A binder at this site has to cover a hydrophobic patch while satisfying the acidic side chains and backbone groups around it, which give up hydrogen bonds to water when buried. The target is a bacterial Knr4/Smi1-like domain-containing protein, and the binder is a nanobody, numbered sequentially along its chain. All structures and outcomes here are computed rather than measured, so every effect on binding is a prediction.

Target sequence: MLSSKVIEFCQGKGWWHENVPKEYEEALKKLNIDLQSDFAQFYLHADDGPTFYSRHQEIYQICWVMENTVYLEDMTVAQLTLGLPEAYIPLDSFEGEGGFFYNRQTGEVVLVELGESIELFLNGESRPEWPDFNTFLEWYFELKEEKAI

Starting nanobody: EVQLVESGGGVVQPGGSLRLSCAASGFTFSDYNMHWVRQAPGKGPEWVSSIIAIGDVILYADSVKGRFTISRDNSKNTLYLQMNSLRPEDTALYYCARTQSLFISGDLARGGRYYSSQGTLVTVSS

Folding the sequences together gives this model.
Amino acid sequence: MLSSKVIEFCQGKGWWHENVPKEYEEALKKLNIDLQSDFAQFYLHADDGPTFYSRHQEIYQICWVMENTVYLEDMTVAQLTLGLPEAYIPLDSFEGEGGFFYNRQTGEVVLVELGESIELFLNGESRPEWPDFNTFLEWYFELKEEKAI
Amino acid sequence: EVQLVESGGGVVQPGGSLRLSCAASGFTFSDYNMHWVRQAPGKGPEWVSSIIAIGDVILYADSVKGRFTISRDNSKNTLYLQMNSLRPEDTALYYCARTQSLFISGDLARGGRYYSSQGTLVTVSS
């Protein structure tokens, strides 16, 4: 289910761990996330500390953030200030004028940006950039190989 | 130049009150999310309260809810924290933050990067 490109990338970085912390499972259960999903498989096993960094952007290690910060308050802020439906949860801190969100019901990932873009999103007039979490991670970690020769 | 200057700390007995102020300059104060964070001796930073510019959302850590009140006065470019019913565990360096992020967990995960402040010391002891 989780992309083999993502797994191999994490293994090559030393981020992939076979021993899953019980606290990480409990964090995902509190978020109502299916532990068999590709989202869960990434966050249970991949760990480089509090965040991952690629494309000049940080995204959370959500399980670590759930255990060590106030992630549930981040979700509340997203709902109250951005008007986002409850199914969307933040993947990053919304630094600057936009942030990535995962929809727990559809598995899609979207970029939400302040201004006209968020209005179009909330009116249903924009489409998710990533139909699933694997597609997002392969983009985020730059795992779509250009032909090397 | 962005500046945040905290004041109002001091020594107080348990059950007492203090009001902290954070004077802001060098940016459009009303456009930014503002936070109070504290750091007790020998501990990492702990988020206390936030006031979010979009939607006027106010949030508190469970440990301070019902005792502390965050507010802002945009005409004076000043953030406040009214602290009542103070306890010894509230002893800490308190500082305000303007964040580049909407969600404070990112700053907490980065070890309390807070975009300028030096803090004001609150000591609660008999």
């Amino acid at each position: 289910m989780l992309s083999s490109k993502v797994i191999e990338f994490c293994q090559g970085k030393g981020w992939w761990h076979e021993n899953v912390p019980k606290e990480y499972e409990e964090a995902l259960k509190k978020l109502n996330i299916d532990l068999q999903s590709d989202f869960a498989q990434f966050y249970l096993h991949a760990d480089d500390g509090p965040t991952f960094y690629s494309r000049h952007q940080e995204i959370y290690q959500i399980c670590w953030v759930m255990e060590n910060t106030v992630y549930l308050e981040d979700m509340t802020v997203a709902q109250l200030t951005l008007g986002l439906p409850e199914a969307y949860i933040p993947l990053d801190s919304f630094e600057g004028e936009g942030g990535f969100f995962y929809n727990r019901q559809t598995g899609e990932v979207v970029l939400v940006e302040l201004g006209e873009s968020i209005e179009l999103f909330l009116n249903g007039e924009s489409r998710p950039e990533w139909p699933d979490f694997n597609t997002f991670l392969e983009w985020y970690f730059e795992l779509k190989e250009e032909k090397a020769i | 130049e962005v500046q945040l200057v905290e004041s109002g700390g001091g020594v107080v007995q348990p059950g007492g009150s203090l009001r902290l102020s954070c004077a802001a300059s060098g940016f459009t104060f009303s456009d930014y999310n503002m936070h109070w964070v504290r750091q007790a001796p020998g501990k990492g930073p702990e988020w206390v309260s936030s006031i979010i510019a979009i939607g006027d959302v106010i949030l508190y850590a469970d440990s301070v809810k019902g005792r502390f009140t965050i507010s802002r006065d945009n005409s004076k470019n000043t953030l406040y924290l009214q602290m009542n019913s103070l306890r010894p565990e509230d002893t800490a360096l308190y500082y305000c933050a303007r964040t580049q992020s909407l969600f404070i967990s990112g700053d907490l995960a980065r070890g309390g990067r807070y975009y300028s402040s030096q803090g004001t010391l609150v000591t609660v002891s008999s």

In the starting model, the nanobody's long third binding loop lies against the target's helical residues Asp74, Val77 and Leu82 and neighboring loops carrying Thr69, Val70 and Ser93 to Glu95. Binder residues Trp47, Ile52, Val57 and Leu59 extend the contact along the helical surface.

## Candidate 1

Q: What does S101R do to the starting design?

A: It is predicted to be neutral and is not kept. Binder Ser101 rests against target Ser93 and Glu95. Arginine preserves both contacts, adding a hydrogen bond to Ser93 and a salt bridge to Glu95. The cost of ordering and desolvating a long, charged side chain may offset these gains.

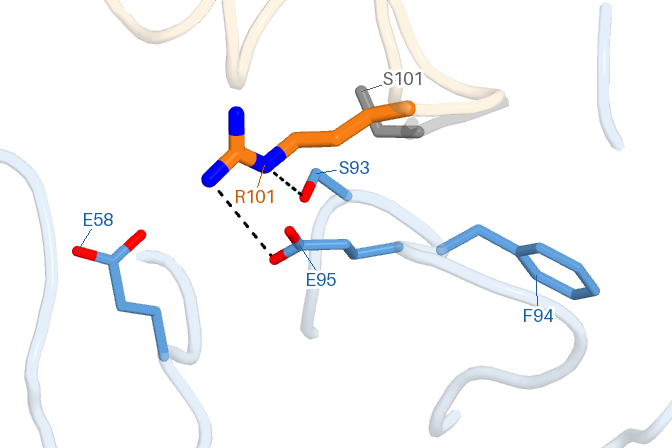
S101R near target Glu58, Ser93, Phe94 and Glu95, with the old side chain gray, the new one orange and target residues blue. The close-ups each come from a single predicted structure, whose polar contacts are dashed; the text follows the consensus of the predictions, so the two can differ.

## Candidate 2

Q: How does L59N/L102I fare?

A: It is far inferior to the start by the score. Binder Leu59 originally touches target Val77, while Leu102 fits against target Val77, Leu82 and Phe94. The candidate cannot be placed reliably, but making one leucine polar and reshaping the other plausibly weakens the hydrophobic cover around Val77.

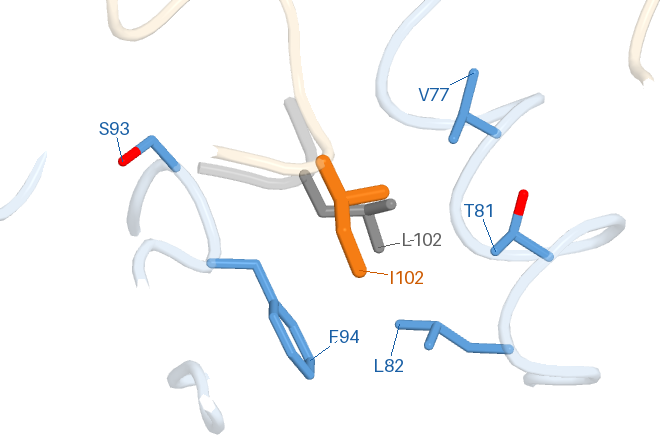
L102I with target Val77, Thr81, Leu82, Ser93 and Phe94.

## Candidate 3

Q: What about L102I alone?

A: The change is predicted to be deleterious. Besides its packing, binder Leu102 makes backbone hydrogen bonds with target Ser93 and Phe94. Isoleucine's contacts are uncertain, but branching closer to the backbone could disturb that pairing. The larger loss in candidate 2 suggests that L59N adds its own cost.

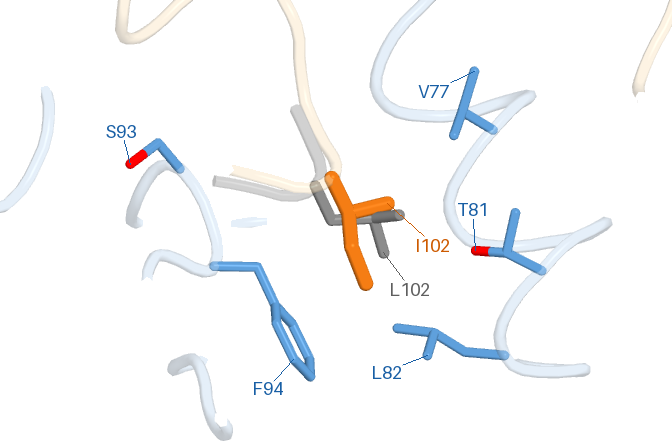
L102I beside target Val77, Leu82, Ser93 and Phe94.

## Candidate 4

Q: How does L108T compare with the best design so far?

A: It is inferior by the score. Binder Leu108 lies against target Thr69 and Val70. Threonine is shorter and more polar, so it may cover them less well, though the model offers no dependable geometry to check this.

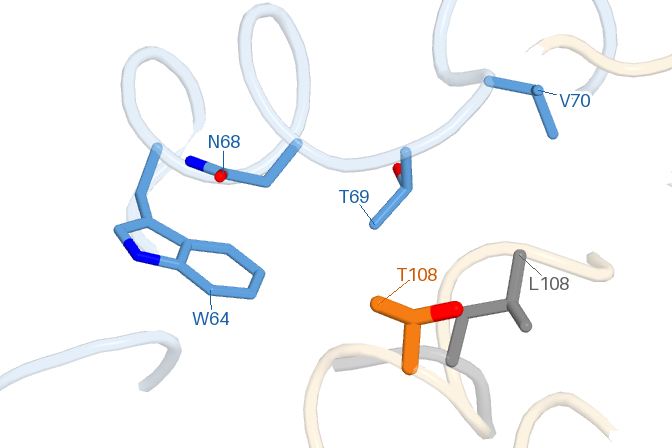
L108T with target Trp64, Asn68, Thr69 and Val70.

## Candidate 5

Q: What follows from L102Y/S105R?

A: The pair is predicted to be strongly deleterious. Binder Leu102 sits on the hydrophobic patch, and Ser105 hydrogen-bonds to target Thr69, Asp74 and the backbone of Val70 and Tyr71. Both replacements are bulkier and could crowd their sites, but the new arrangement is unresolved and neither can be blamed alone.

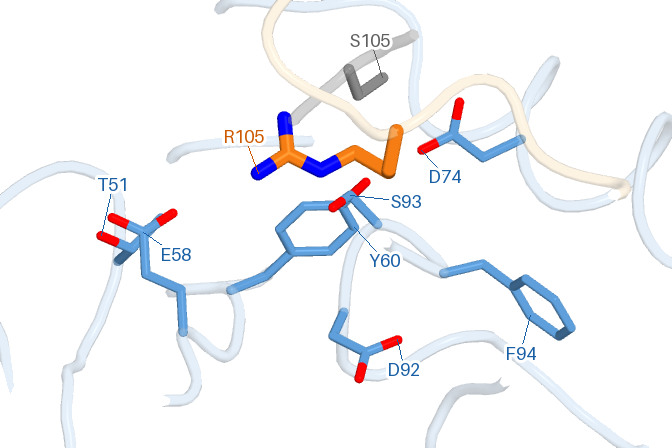
S105R, laid onto the earlier design's pose, near target Glu58, Tyr60, Asp74 and Asp92.

## Candidate 6

Q: What is the effect of V57T?

A: By the score, it is inferior. Binder Val57 contacts target Leu80 and Thr81. Threonine has nearly the same shape but exchanges a methyl for a hydroxyl. Its placement is uncertain, yet the loss suggests that this contact favors a nonpolar surface.

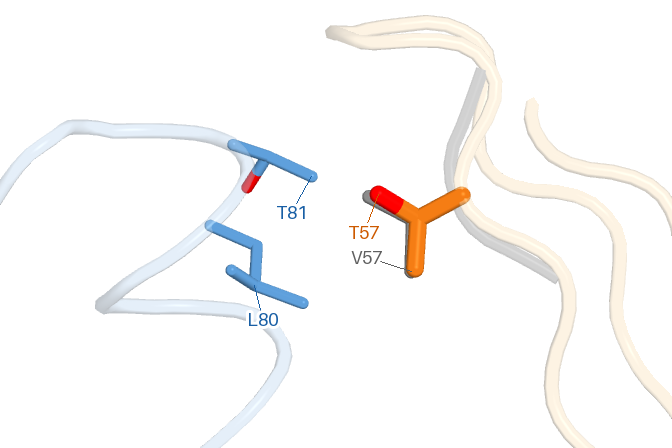
V57T, laid onto the earlier design's pose, beside target Leu80 and Thr81.

## Candidate 7

Q: How does the design respond to S105H?

A: The change is predicted to be strongly deleterious, and no reliable binding arrangement emerges. Binder Ser105 fits a small hydroxyl among target Thr69, Asp74 and the nearby backbone. Histidine can also form hydrogen bonds, but its ring probably cannot meet the same partners in so little space.

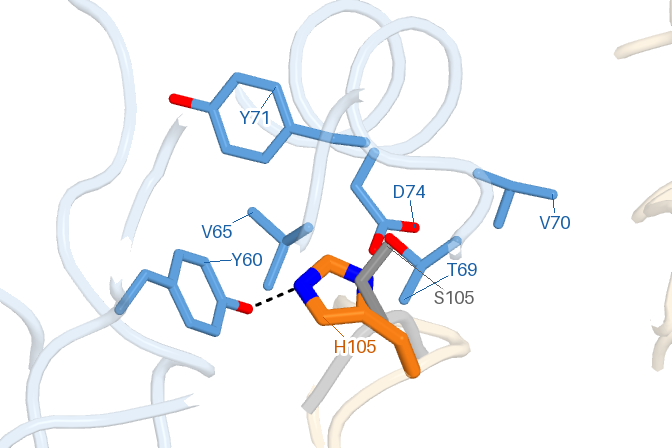
S105H among target Tyr60, Thr69, Val70, Tyr71 and Asp74.

## Candidate 8

Q: Where does F103Y rank?

A: It is inferior to the start by the score. Binder Phe103 occupies a pocket formed by target Asp74, Val77, Ala78, Pro90, Ser93, Phe94 and Phe101. Tyrosine's position is uncertain, but its extra hydroxyl may lack either room or a hydrogen-bond partner there.

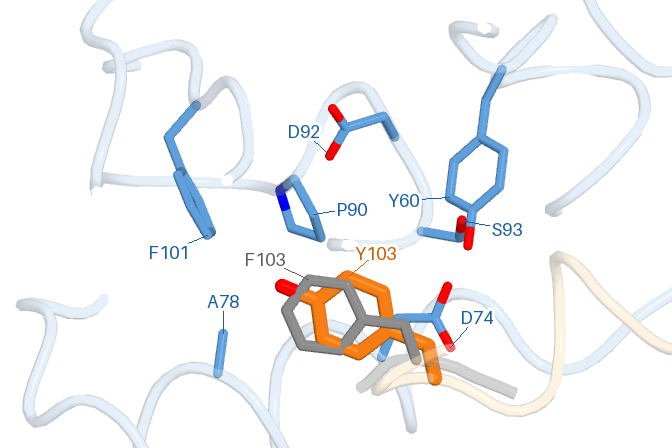
F103Y with target Asp74, Ala78, Pro90, Ser93 and Phe101.

## Candidate 9

Q: What happens with F103L/S105Y?

A: This candidate is far inferior by the score, and its contacts cannot be assigned. Leucine would fill less of the pocket that holds binder Phe103, while tyrosine would put a large ring into Ser105's hydrogen-bond network. Crowding at position 105 fits the histidine result, although either change could contribute.

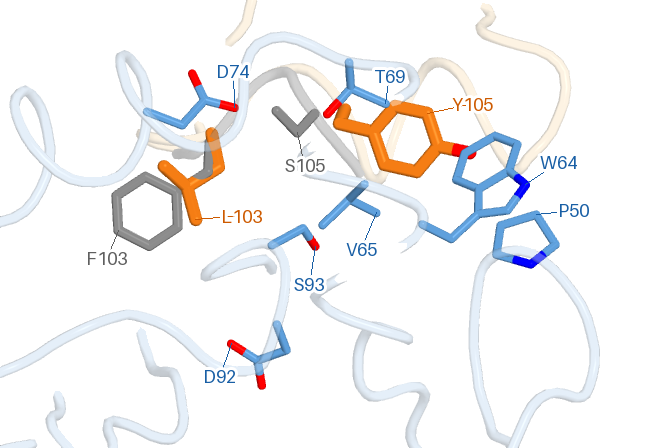
F103L/S105Y with target Trp64, Val65, Thr69, Asp74 and Ser93.

## Candidate 10

Q: And what of S101Y/F103L?

A: The combination is predicted to be deleterious. It replaces the binder serine beside target Ser93 and Glu95 and removes the pocket's aromatic ring, leaving no trustworthy picture of the new contacts. The loss is smaller than in candidate 9, suggesting that position 101 accepts tyrosine more readily than position 105.

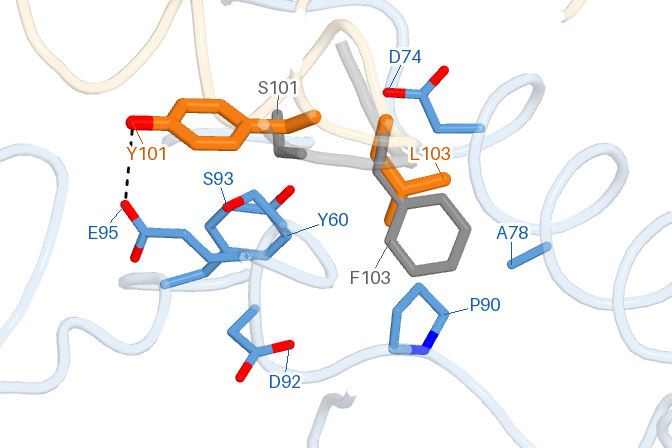
S101Y/F103L with target Asp74, Ala78, Pro90, Ser93 and Glu95.

## Candidate 11

Q: How does F103K perform?

A: It is predicted to be strongly deleterious. Although target Asp74 offers an opposite charge, many of binder Phe103's partners, including target Val77, Pro90 and Phe94, are nonpolar. Lysine cannot be positioned with confidence, but losing the ring and burying a charge would both be costly.

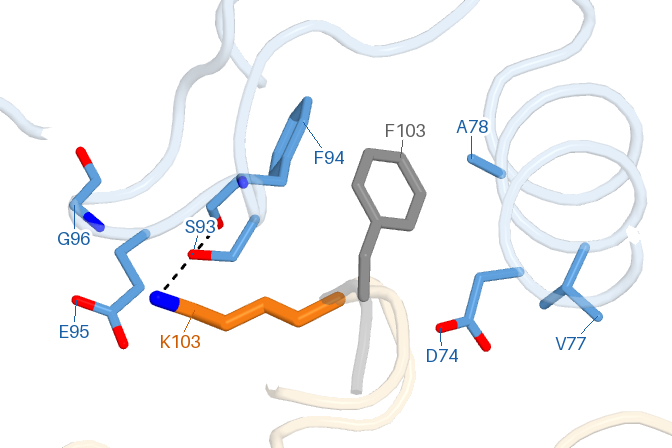
F103K near target Asp74, Val77, Ala78, Phe94 and Glu95.

## Candidate 12

Q: What does Q100K do?

A: It is predicted to be neutral, so the start remains the best design so far. Binder Gln100 only grazes target Glu95 and Gly96, and lysine finds no lasting partner. Elsewhere, binder Ile52 loses contact with target Thr81, and binder Ser101 with target Glu95, at no evident cost.

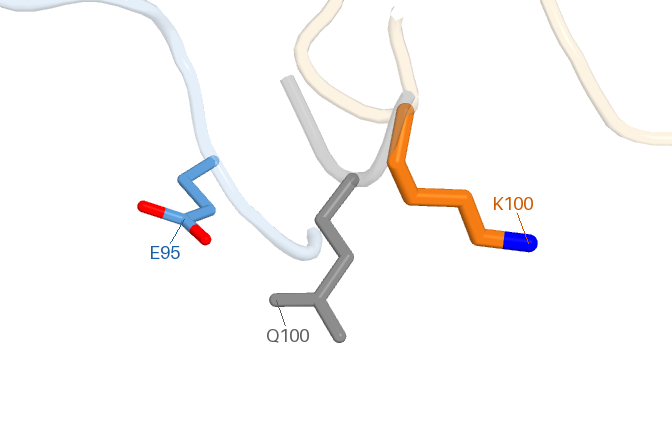
Q100K beside target Glu95.

## Candidate 13

Q: How does A53W fare?

A: The change is predicted to be beneficial and is carried forward. Binder Ala53 has no consistent target contact, and tryptophan merely brushes target Leu114. Meanwhile, binder Ile104 gains packing against target Val70, and binder Leu59 loses its contact with target Val77. The interface may settle differently, but these contacts do not clearly explain the gain.

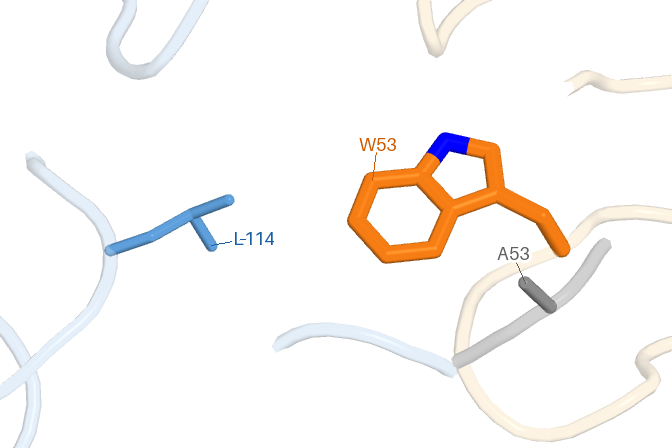
A53W beside target Leu114.

## Candidate 14

Q: What does S101R do in the design carrying A53W?

A: The result is superior by the score, and Arg101 is kept. As in candidate 1, arginine retains serine's packing and adds a hydrogen bond to target Ser93 and a salt bridge to Glu95. This time binder Leu59 also gains contacts with target Glu73 and Val77. The value of the same local chemistry apparently depends on the surrounding design.

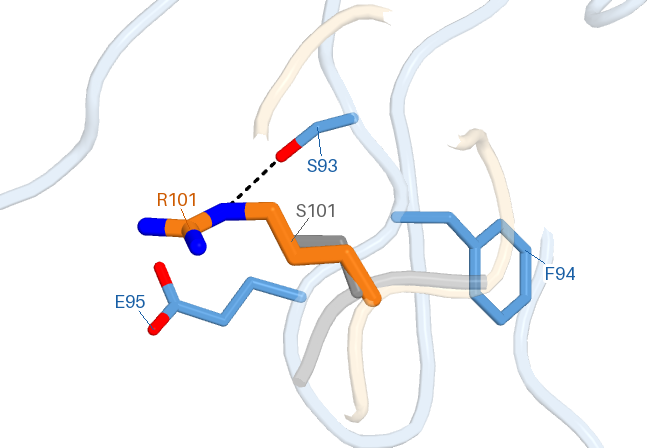
S101R with target Ser93, Phe94 and Glu95.

## Candidate 15

Q: How does adding G55K/I104F compare with the best design so far?

A: It is far superior by the score, and both changes are carried forward. Binder Gly55 has no stable contact, whereas Lys55 rests on target Thr81. Binder Phe104, like the isoleucine it replaces, lies against target Val70 and hydrogen-bonds through its backbone to Asp74. Binder Leu59 also reaches target Thr76. Lysine's long hydrocarbon stem and the broader ring may both improve coverage, but their contributions cannot be separated.

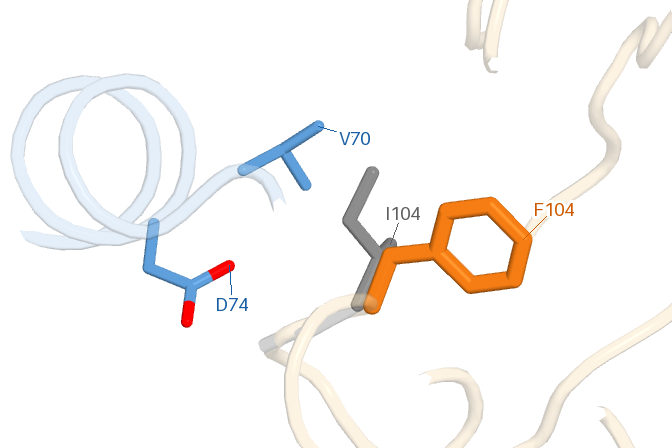
I104F with target Val70 and Asp74.

## Candidate 16

Q: What is the outcome of R101S/A109V?

A: The pair is predicted to be strongly deleterious and is dropped. Serine at binder position 101 still hydrogen-bonds to target Ser93 but loses arginine's packing and salt bridge with Glu95. Binder Ala109 only skims target Pro50, Trp64 and Thr69, while valine presses against Pro50, Thr51 and Trp64. Binder Leu108 also loses target Val70. The missing charge, a displaced loop or both could be responsible.

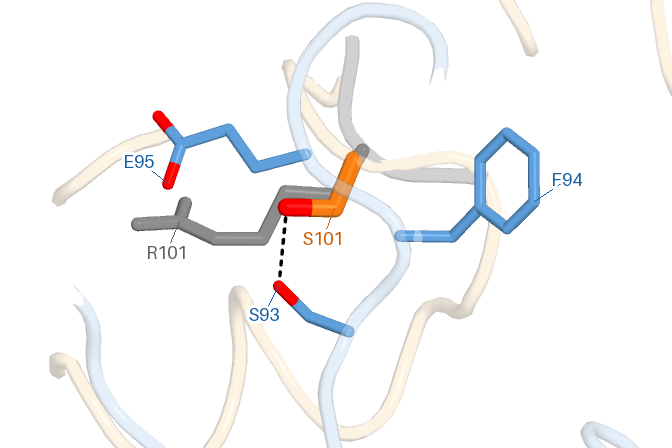
R101S with target Ser93, Phe94 and Glu95.

## Candidate 17

Q: Where does K55N/A109I stand?

A: By the score, it is inferior to the best design so far. Binder Asn55 gives up lysine's contact with target Thr81. Binder Ile109 replaces alanine's light touch with packing against target Pro50, Thr51, Tyr60 and Val65. That packing may be strained, or may simply fail to repay the loss at position 55.

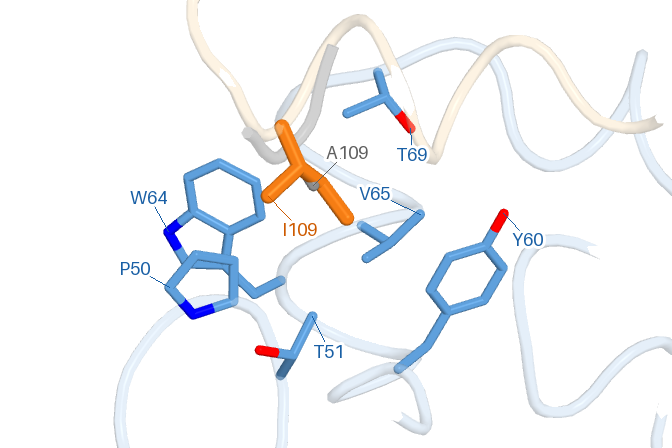
A109I among target Pro50, Thr51, Tyr60, Trp64, Val65 and Thr69.

## Candidate 18

Q: What results from V57E/R101K?

A: The combination is predicted to be strongly deleterious. Binder Glu57 keeps valine's contacts with target Leu80 and Thr81 but brings a charge to a largely nonpolar spot. Binder Lys101 still touches target Ser93 and Glu95, without arginine's hydrogen bond or salt bridge. Binder Leu102 also loses its backbone bond to target Phe94, and binder Leu108 its contact with target Val70. Either change could drive the loss.

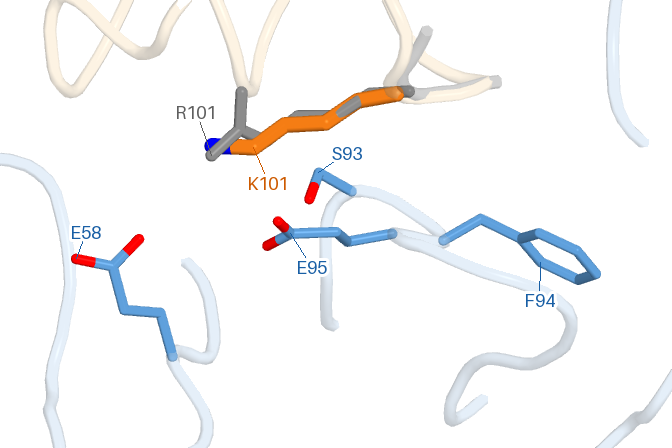
R101K near target Glu58, Ser93, Phe94 and Glu95.

## What the target wants

The best design overall is candidate 15, which carries A53W/G55K/S101R/I104F and is far superior to the start by the score. Its interface is modeled with confidence.

Final sequence: EVQLVESGGGVVQPGGSLRLSCAASGFTFSDYNMHWVRQAPGKGPEWVSSIIWIKDVILYADSVKGRFTISRDNSKNTLYLQMNSLRPEDTALYYCARTQRLFFSGDLARGGRYYSSQGTLVTVSS

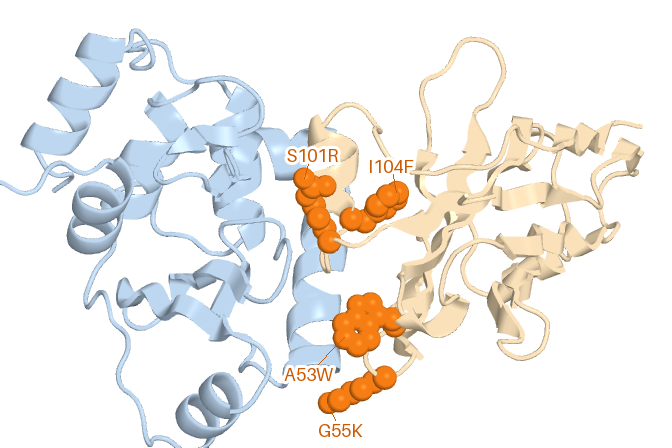
The final complex, with the target pale blue, the binder pale orange and side chains that differ from the start as orange spheres.

The predictions favor a closely fitted core: binder Leu102 against target Val77, Leu82 and Phe94, binder Phe103 in the adjoining pocket, and a small Ser105 hydrogen-bonded around target Asp74. Nonpolar binder residues Val57, Leu59 and Leu108 cover the flanks. With Trp53 present, arginine is favored at binder position 101, where it pairs with target Glu95, and the binder's Lys55 and Phe104 are favored as a pair.

The same predictions argue against bulk at binder position 105, replacing Phe103, isoleucine at 102, and polar substitutes for the flanking valine and leucines. Enlarging Ala109 has no support either, although it is tested only alongside other changes.